The target is an IPT/TIG domain-containing protein from Bacteroidota.

Target sequence: MKKTLLLALAGIVFSCSKNDTPAPNPDPGVPGNPVTLRISSVSPEIGDPSATITITGTGFNLNAAANEVKAGNYTAAVKTASATTLVVTLPADMEGGLYDIIVKANNKVATSEDAFLCMRW

Starting antibody Fv, numbered sequentially along each chain: VH: QVQLVQSGSEVKKPGASVKVSCKASGYTFTDYAFSWVRQAPGQGLEWMGWIQPLADLTKYGNNLQGRVTVTTDTSTATAYMEVRSLTSDDTAVYYCARGPEPFEFDGFAVWGQGTLVTVSS VL: DVVMTQSPLSLPVTLGQPASISCRSSQSLLDSDGNSYLNWFQQRPGQSPRRLIYKASNRDSGVPDRFSGSGSGTTFTLKISRVEAEDVGIYYCMQDLNLPATFGQGTKVEIK

In silico complex, binder last:
């Protein structure tokens, strides 16, 4: 199903931080991995199943496979990862609804409540 | 049974505003998007705009140039459409319509009865 | 915006005879799921529109089987196999693949 509406909204409304300068003081005990796991934004906030979304925050694992990302009970596939950005693809069988986005990384959990609206076409 | 019941007909002067209500019943109000469609006398259907109440997300047709606002009131399960700066060209029957399934995009499976708005000097 | 073009715009018909309405879109309405997102609506005099056909060929609940839709991509047809008196009204095609949703101009069906 096409998602023309959602692409336009995502590009305008949720502007990621333009300031993606590296954290000024990375955690010395874990190379390249910030201390605090946080989600600051999810973009786009609306999409269909199989949508690709970008999660912006801190404390993500640099290895994509070491981050677990869920929308409610649905597991998203992590495509790329940095300490501040995860790009994920939502599963094709996702039901319509409003979902929390949950990131588990480095034995910590962060939740962005009501962060993504799934619309089926 | 699913119903959309609209407010009564209105007579307005040029330059005024009109706000039409659409009271929904028989289903979970926030799960379905609403469209507003108008029909000038003897003319075809024109899509005016769309709202998804759960996300409070709106989209408008290109021909209305910012004069239209669609909103919802979740506590009363009511959708609203307002047209500002009325001219005689805005004389029409205004319909609300709901999509066919929860969290699905456009489709006009359920229609309100229509509200005649007459703009005359 | 996707432009929808109907033909004819006026269709006088004889009771009991077939009728056919064409609709063409300015862009393909075929999605990767294999469906064409083209709908047909009937508006009887003085009434709200009623959906007849969705996804090009599926009849909505309660729609008589004399109505059928066909077509894919950019070209679509609504057929009435035997016109009845209650079929008088205006028929619209509409696409809902791309926002904004857009309607054809309408085809007025009336009895000769």
């Amino acid at each position: 199903m096409k998602k023309t509406l959602l692409l336009a909204l995502a590009g305008i409304v949720f502007s990621c931080s333009k300031n993606d300068t590296p954290a000024p003081n990375p955690d010395p005990g874990v190379p390249g991995n910030p201390v605090t796991l946080r989600i600051s934004s999810v973009s786009p906030e609306i999409g269909d199943p199989s949508a690709t979304i970008t999660i912006t925050g801190t404390g993500f694992n640099l290895n994509a496979a070491a981050n677990e990302v869920k929308a409610g009970n649905y597991t998203a596939a992590v495509k790329t990862a940095s300490a501040t950005t995860l790009v994920v693809t939502l599963p094709a069988d996702m039901e319509g609804g409003l979902y929390d986005i949950i990131v588990k990384a480095n034995n910590k959990v962060a939740t962005s409540e009501d962060a993504f609206l799934c619309m089926r076409w | 049974q699913v119903q959309l019941v609209q407010s009564g007909s209105e007579v307005k002067k040029p330059g005024a505003s009109v706000k039409v209500s659409c009271k929904a019943s028989g289903y979970t109000f926030t799960d379905y998007a609403f469209s507003w469609v108008r029909q000038a006398p003897g003319q075809g259907l024109e899509w005016m705009g769309w709202i998804q109440p759960l996300a409070d997300l709106t989209k408008y047709g290109n021909n209305l140039q910012g004069r239209v606002t669609v909103t919802t009131d979740t506590s009363t399960a009511t959708a609203y459409m307002e047209v500002r700066s009325l001219t005689s060209d805005d004389t029409a029957v205004y319909y609300c319509a709901r999509g066919p399934e929860p969290f699905e995009f456009d489709g006009f499976a359920v229609w309100g009865q229509g509200t005649l708005v007459t703009v005359s000097s | 915006d996707v432009v929808m073009t109907q033909s004819p715009l006026s269709l006088p018909v004889t009771l009991g005879q077939p009728a056919s309405i064409s609709c063409r879109s300015s862009q393909s309405l075929l999605d990767s799921d294999g469906n064409s997102y083209l709908n047909w609506f009937q508006q009887r005099p003085g009434q709200s529109p009623r959906r007849l056909i969705y996804k090009a060929s599926n009849r909505d609940s309660g729609v008589p089987d004399r109505f059928s839709g066909s077509g894919s991509g950019t070209t679509f047809t609504l057929k009435i196999s035997r016109v009845e008196a209650e079929d008088v009204g205006i028929y619209y095609c509409m696409q809902d693949l791309n926002l904004p949703a857009t309607f054809g101009q309408g085809t007025k069906v009336e009895i000769k």

The structures and binding effects described here are all computed predictions, and none is an experimental finding.

The first step is VH Q52M, in CDR-H2, where the glutamine lies against target Leu117 and Met119. The edit is predicted to be strongly affinity-enhancing, and this variant becomes the current lead. Methionine touches the same residues, and probably suits their hydrophobic surface better than a polar amide does. The pose also shifts: VH Ala55 leaves target Leu117, while VL Asp31 and Asp33 form salt bridges with target Lys2, so part of the gain may arise away from the edit.

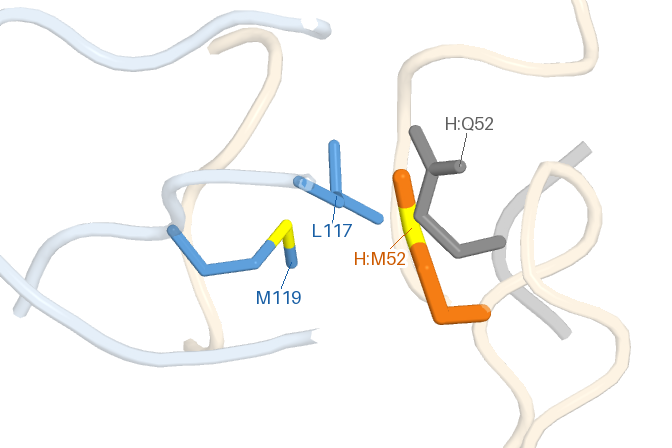
VH Q52M beside target Leu117 and Met119, with the old side chain in gray, the new one in orange and the target residues in blue. The close-ups each come from a single predicted structure, whose polar contacts are dashed; a bond that most other predictions lack is treated as absent in the text.

Next comes VL K55F, at a CDR-L2 lysine that only grazes target Trp121. With it in place, modelled binding is weaker than for the current lead. The phenylalanine does settle against the tryptophan, but that contact apparently fails to make up for losing a flexible, charged side chain.

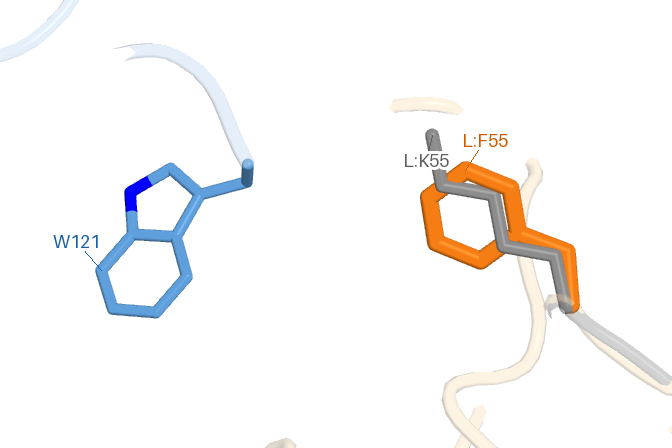
VL K55F beside target Trp121, with the earlier binder superposed on the new pose.

VH F105Y adds a hydroxyl to a CDR-H3 residue that contacts target Leu5, Met119 and Trp121 and pairs its backbone with that of target Arg120. Predicted affinity shows no real departure from the current lead, so phenylalanine stays. Tyrosine preserves those interactions, adds contact with target Leu9 and Arg120, and hydrogen-bonds to target Asp48. There seems to be room for the hydroxyl, though its new bond may only repay the cost of taking it out of water.

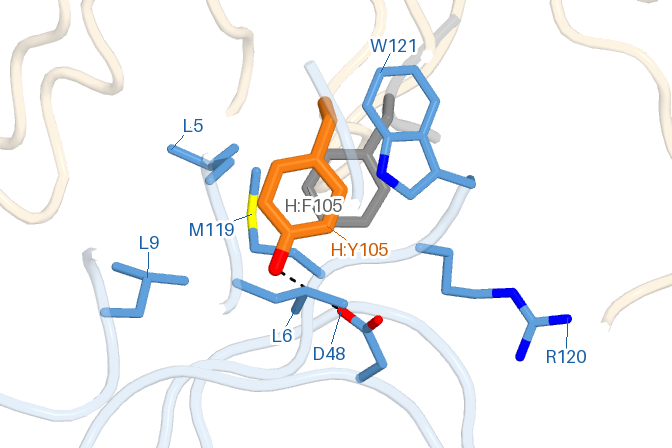
VH F105Y among target Leu5, Leu9, Asp48, Met119, Arg120 and Trp121.

One residue earlier, VH E104S replaces a glutamate resting against target Arg120. The variant shows essentially unchanged computed binding and is not kept. Serine only brushes target Met119 and Arg120, which suggests that the glutamate contributes little despite its positively charged neighbour.

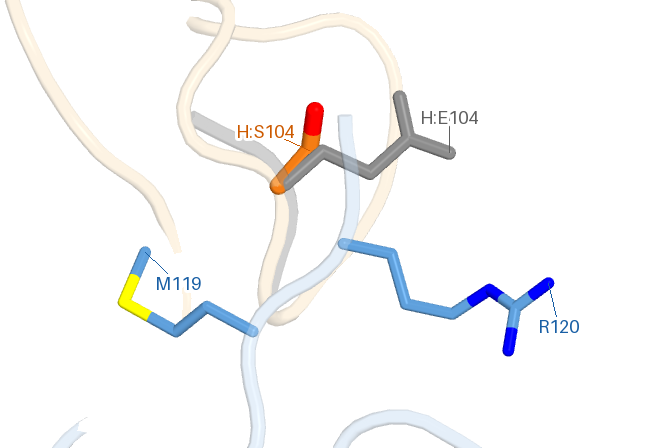
VH E104S next to target Met119 and Arg120.

The following step combines VH W50D + VH F105S + VL N98M. In the current lead, VH Trp50 of CDR-H2 touches target Met1 and Leu5, VH Phe105 sits against target Leu5, Met119 and Trp121, and VL Asn98 of CDR-L3 shares a backbone hydrogen bond with target Met1. The combination is predicted to be severely affinity-reducing. No reliable pose emerges. Trading aromatic rings for small polar groups plausibly removes essential packing, but the effects of the edits cannot be separated.

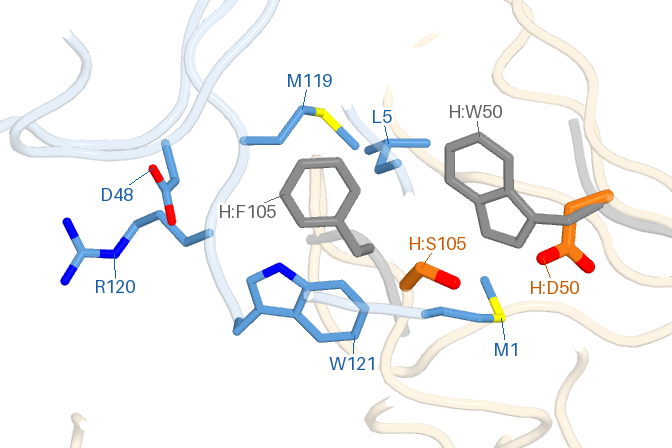
VH W50D and VH F105S superposed on the earlier pose, near target Met1, Leu5, Met119 and Trp121.

VH F103M + VL Y37L + VL D96N also spans both chains. VH Phe103, in CDR-H3, covers target Gly96, Gly97, Leu117 and Met119 and bonds through its backbone to target Arg120. VL Tyr37, in CDR-L1, contacts target Lys2 and Trp121, and VL Asp96, in CDR-L3, has a main-chain hydrogen bond with target Met1. With these edits in place, binding is expected to be far weaker than for the current lead. The antibody can no longer be placed with confidence, so the loss of the rings is only a possible explanation.

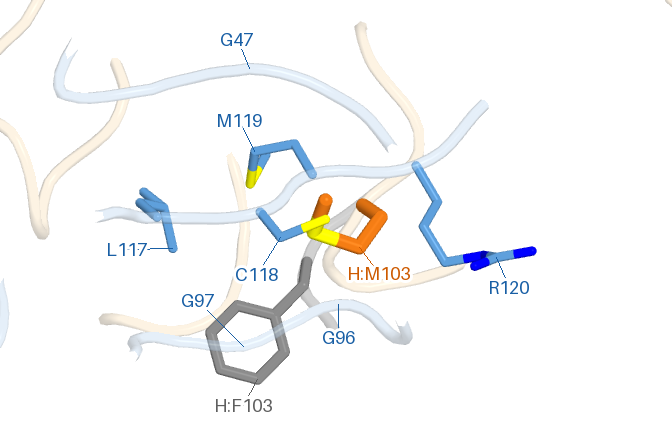
VH F103M overlaid on the earlier pose, by target Gly96, Gly97, Leu117, Met119 and Arg120.

VL Y37K changes only the tyrosine that lies against target Lys2 and Trp121. Predicted affinity declines from the current lead. The complex adopts a different pose, in which the new lysine reaches target Trp121 but not Lys2. A slender, charged chain is probably a poor substitute for a ring beside that indole.

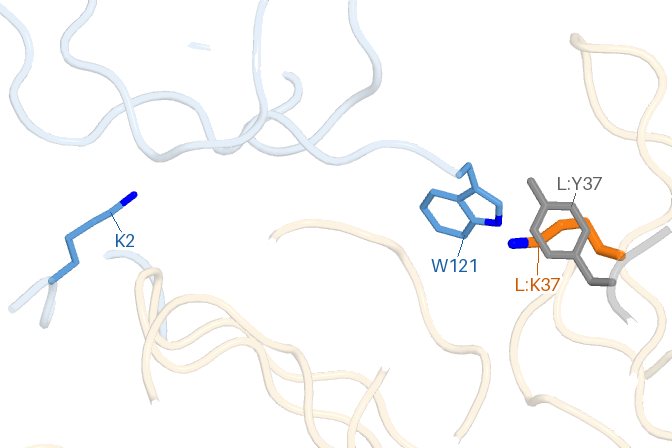
VL Y37K with target Lys2 and Trp121.

VH F103Y alters the ring lying over target Gly96, Gly97, Leu117 and Met119. This variant shows poorer modelled binding. Tyrosine makes the same contacts and keeps the backbone bond to target Arg120, so the contacts do not explain the loss. Perhaps the hydroxyl is awkward to accommodate so close to the target's main chain.

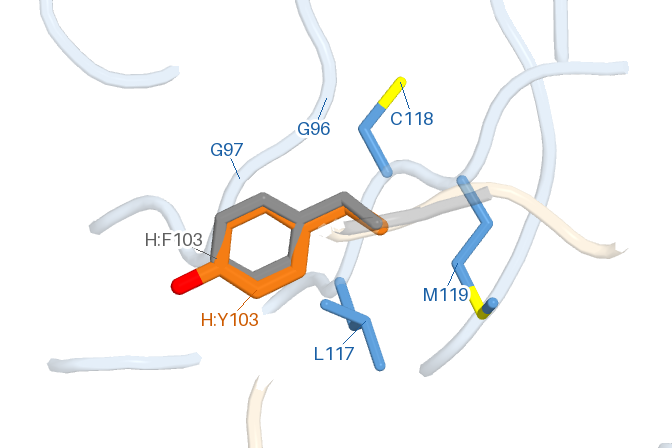
VH F103Y against target Gly96, Gly97, Leu117 and Met119.

VH F103K + VH F105V + VL N98F replaces both CDR-H3 rings around target Met119, along with the asparagine whose backbone meets target Met1. The set is predicted to be sharply affinity-reducing. It yields no trustworthy pose to inspect. The result fits a need for aromatic side chains in CDR-H3, without showing which edit matters most.

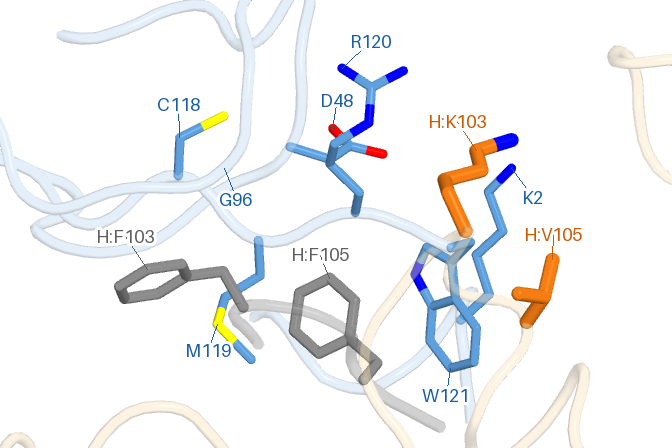
VH F103K and VH F105V placed on the earlier pose, near target Gly96, Met119, Arg120 and Trp121.

VL Y37W puts a larger ring where tyrosine meets target Lys2 and Trp121. With tryptophan there, computed binding is much weaker than for the current lead. It still touches target Trp121, but the pose moves, both it and VL Asp31 lose target Lys2, and VH Lys59 leaves target Leu5. Aromatic character alone seems insufficient, and the extra bulk may displace neighbouring interactions.

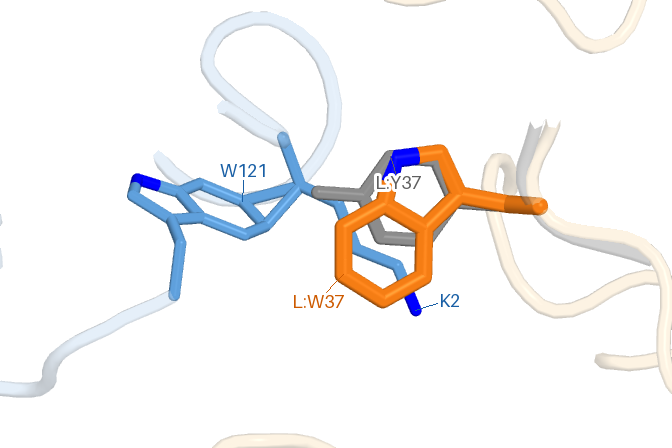
VL Y37W near target Lys2 and Trp121, with the earlier binder aligned to the new pose.

The next step is VH L57G + VL D31K + VL S32D. VH Leu57, in CDR-H2, contacts target Ile46. In CDR-L1, VL Asp31 is salt-bridged to target Lys2, while VL Ser32 has no consistent partner. Predicted affinity improves over the current lead, and all three edits are carried forward. VL Lys31 now lies against target Trp121, VH Gly57 scarcely reaches target Ile46, and VL Asp32 remains without a steady contact. In the shifted pose, VH Trp50 gains target Met119, VH Ala55 regains target Leu117 and VL Leu97 meets target Trp121, while contacts with target Lys2, Lys3 and Leu5 are lost. The antibody appears to trade the target's N-terminal segment for a closer fit to its C-terminal one, though no single edit can take the credit.

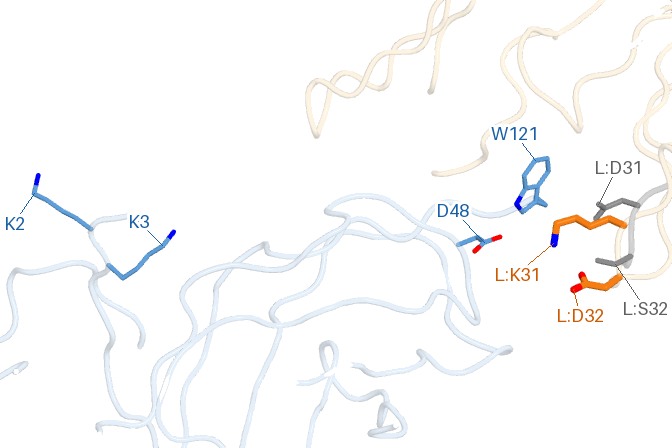
VL D31K and VL S32D with target Lys2, Lys3, Asp48 and Trp121.

VL L97Y changes the CDR-L3 leucine that has just come against target Trp121. The variant shows poorer predicted binding. Although larger, tyrosine hardly touches the tryptophan, and a hydrogen bond to that residue's backbone passes from VL Lys55 to VL Tyr37. Leucine's shape probably fits this space better.

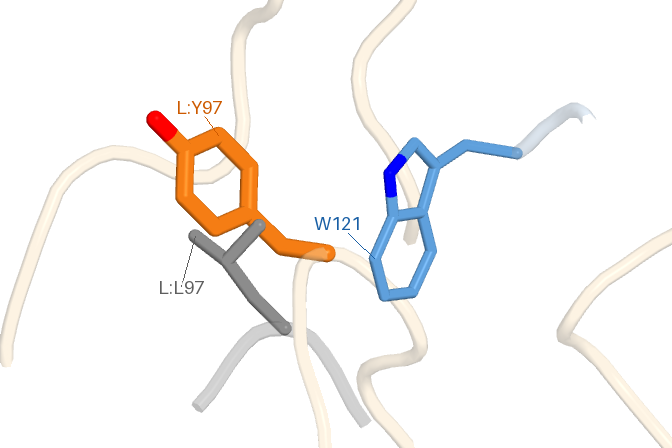
VL L97Y beside target Trp121.

VL Y37M returns to the CDR-L1 tyrosine, whose partner is now target Trp121. The edit is modelled as affinity-reducing. Methionine keeps that contact, but the pose slips, separating VL Leu97 from target Trp121 and VH Ala55 from target Leu117. Together with the lysine and tryptophan variants, this suggests that tyrosine's particular shape helps set how the antibody sits.

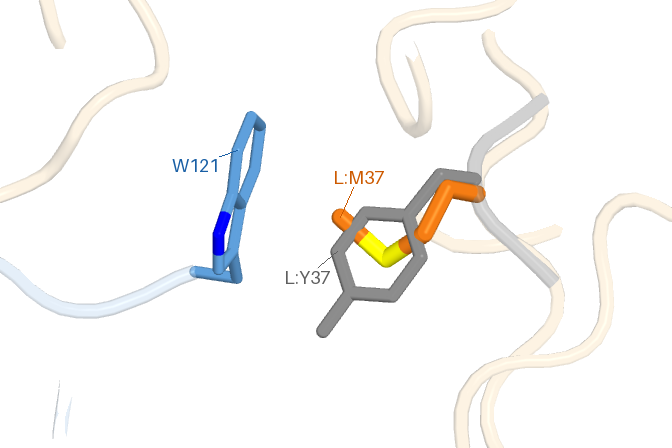
VL Y37M at target Trp121, with the earlier binder overlaid on the new pose.

VL D33T + VL Y37F + VL L97I edits the surroundings of target Trp121, which the aspartate skims and the tyrosine and leucine press against. With this set in place, expected binding is weaker than for the current lead. Phenylalanine retains the contact, isoleucine nearly loses it, and threonine has no stable partner. Looser packing at VL position 97 or the missing hydroxyl at VL position 37 could contribute, but neither is tested alone.

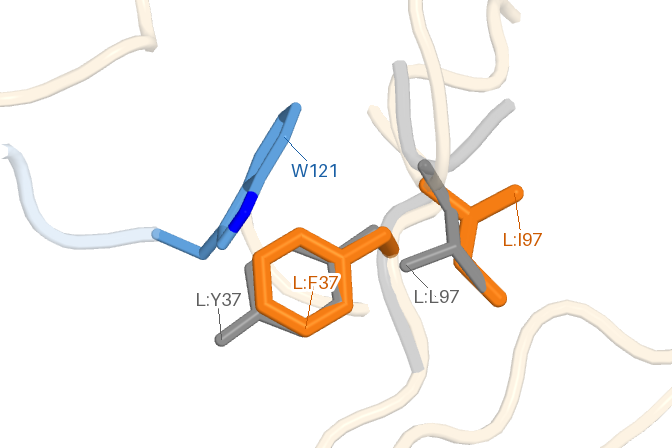
VL Y37F and VL L97I around target Trp121, with the earlier binder superposed on the new pose.

Then comes VH L54V + VH F105G + VL Y37F. VH Leu54, in CDR-H2, touches target Leu98 and Leu117, VH Phe105 nestles among target Asp48, Met119, Arg120 and Trp121, and VL Tyr37 flanks target Trp121. Computed affinity declines steeply from the current lead. The pose shifts, taking the valine to target Ile46 and Met119 and VL Phe37 to target Asp93 and Arg120. Glycine makes only glancing contact, and VH Phe103 lifts off target Gly96 and Gly97. Removing the VH Phe105 ring is a likely cause, though the other edits may share in it.

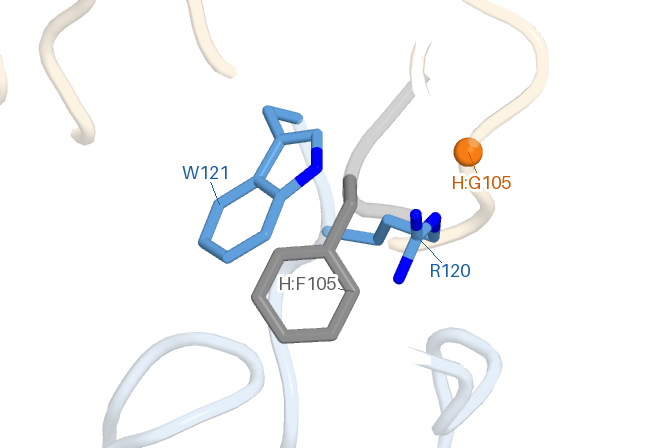
VH F105G by target Arg120 and Trp121, with the earlier binder aligned to the new pose.

VH A55K lengthens a CDR-H2 alanine that touches target Ile46 and Leu117. The edit is predicted to be affinity-enhancing and joins the current lead. Lysine keeps those contacts, extends to target Ala115, forms a salt bridge with target Glu45 and hydrogen-bonds to the backbone of target Asp114. It probably suits the site because its methylenes cover hydrophobic surface while its amino group reaches the polar rim.

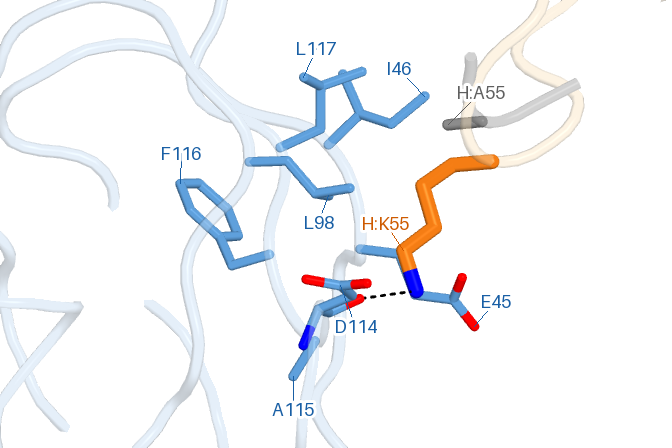
VH A55K among target Glu45, Ile46, Asp114, Ala115 and Leu117.

VH L54I moves the branch point of the adjacent leucine, which now rests on target Leu117. The variant shows about the same predicted binding, and leucine is retained. Isoleucine touches target Leu98 as well as Leu117, but VH Lys55 loses target Ala115, so the small changes may cancel.

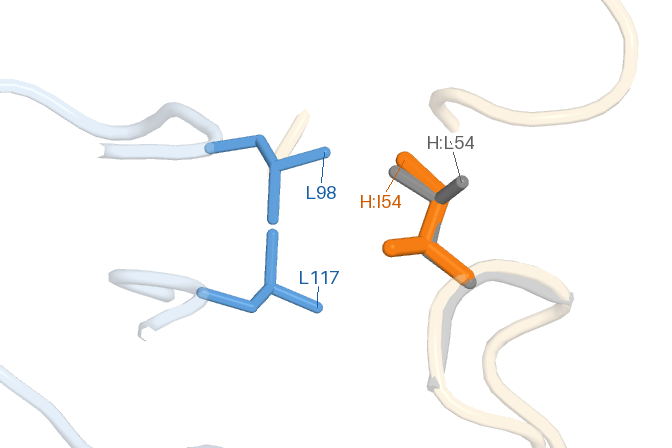
VH L54I near target Leu98 and Leu117, with the earlier binder overlaid on the new pose.

The best design overall carries VH Q52M + VH A55K + VH L57G + VL D31K + VL S32D. It is predicted to bind far better than the starting antibody, and its interface is modelled with confidence.

Final sequence: VH: QVQLVQSGSEVKKPGASVKVSCKASGYTFTDYAFSWVRQAPGQGLEWMGWIMPLKDGTKYGNNLQGRVTVTTDTSTATAYMEVRSLTSDDTAVYYCARGPEPFEFDGFAVWGQGTLVTVSS VL: DVVMTQSPLSLPVTLGQPASISCRSSQSLLKDDGNSYLNWFQQRPGQSPRRLIYKASNRDSGVPDRFSGSGSGTTFTLKISRVEAEDVGIYYCMQDLNLPATFGQGTKVEIK

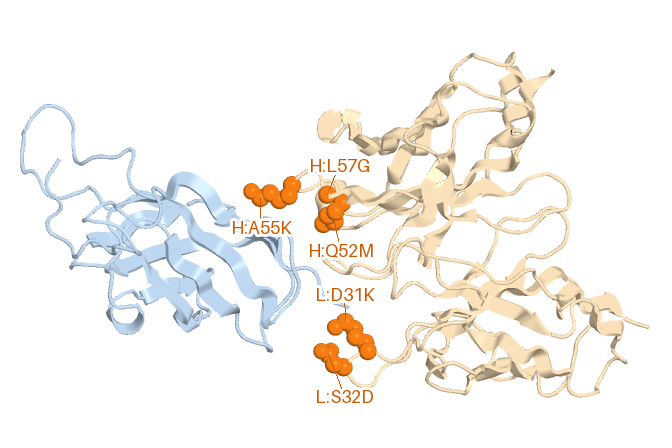
The whole final complex, with the target in pale blue, the binder in pale orange and the side chains that differ from the start as orange spheres.

The predictions favor a binder that wraps the target's C-terminal stretch from Leu117 to Trp121. At the centre, VH Phe103 and Phe105 supply aromatic packing and pair their backbones with target Arg120. Phenylalanine is preferred to tyrosine at VH 103, either ring serves at VH 105, and VH 104 tolerates serine. In CDR-H2, the predictions favor hydrophobic cover for target Leu117 and Met119 from VH Trp50, VH Met52 and leucine or isoleucine at VH 54, with VH Lys55 reaching target Glu45.

Around target Trp121, they favor VL Tyr37 and Leu97 for packing and VL Lys55 for a bond to its backbone. VL Lys31 also lies there, but is supported only together with VH Gly57 and VL Asp32. The changes to avoid are replacing VL Tyr37, putting aromatic rings at VL 55 or 97, and making combinations that strip the rings from CDR-H3.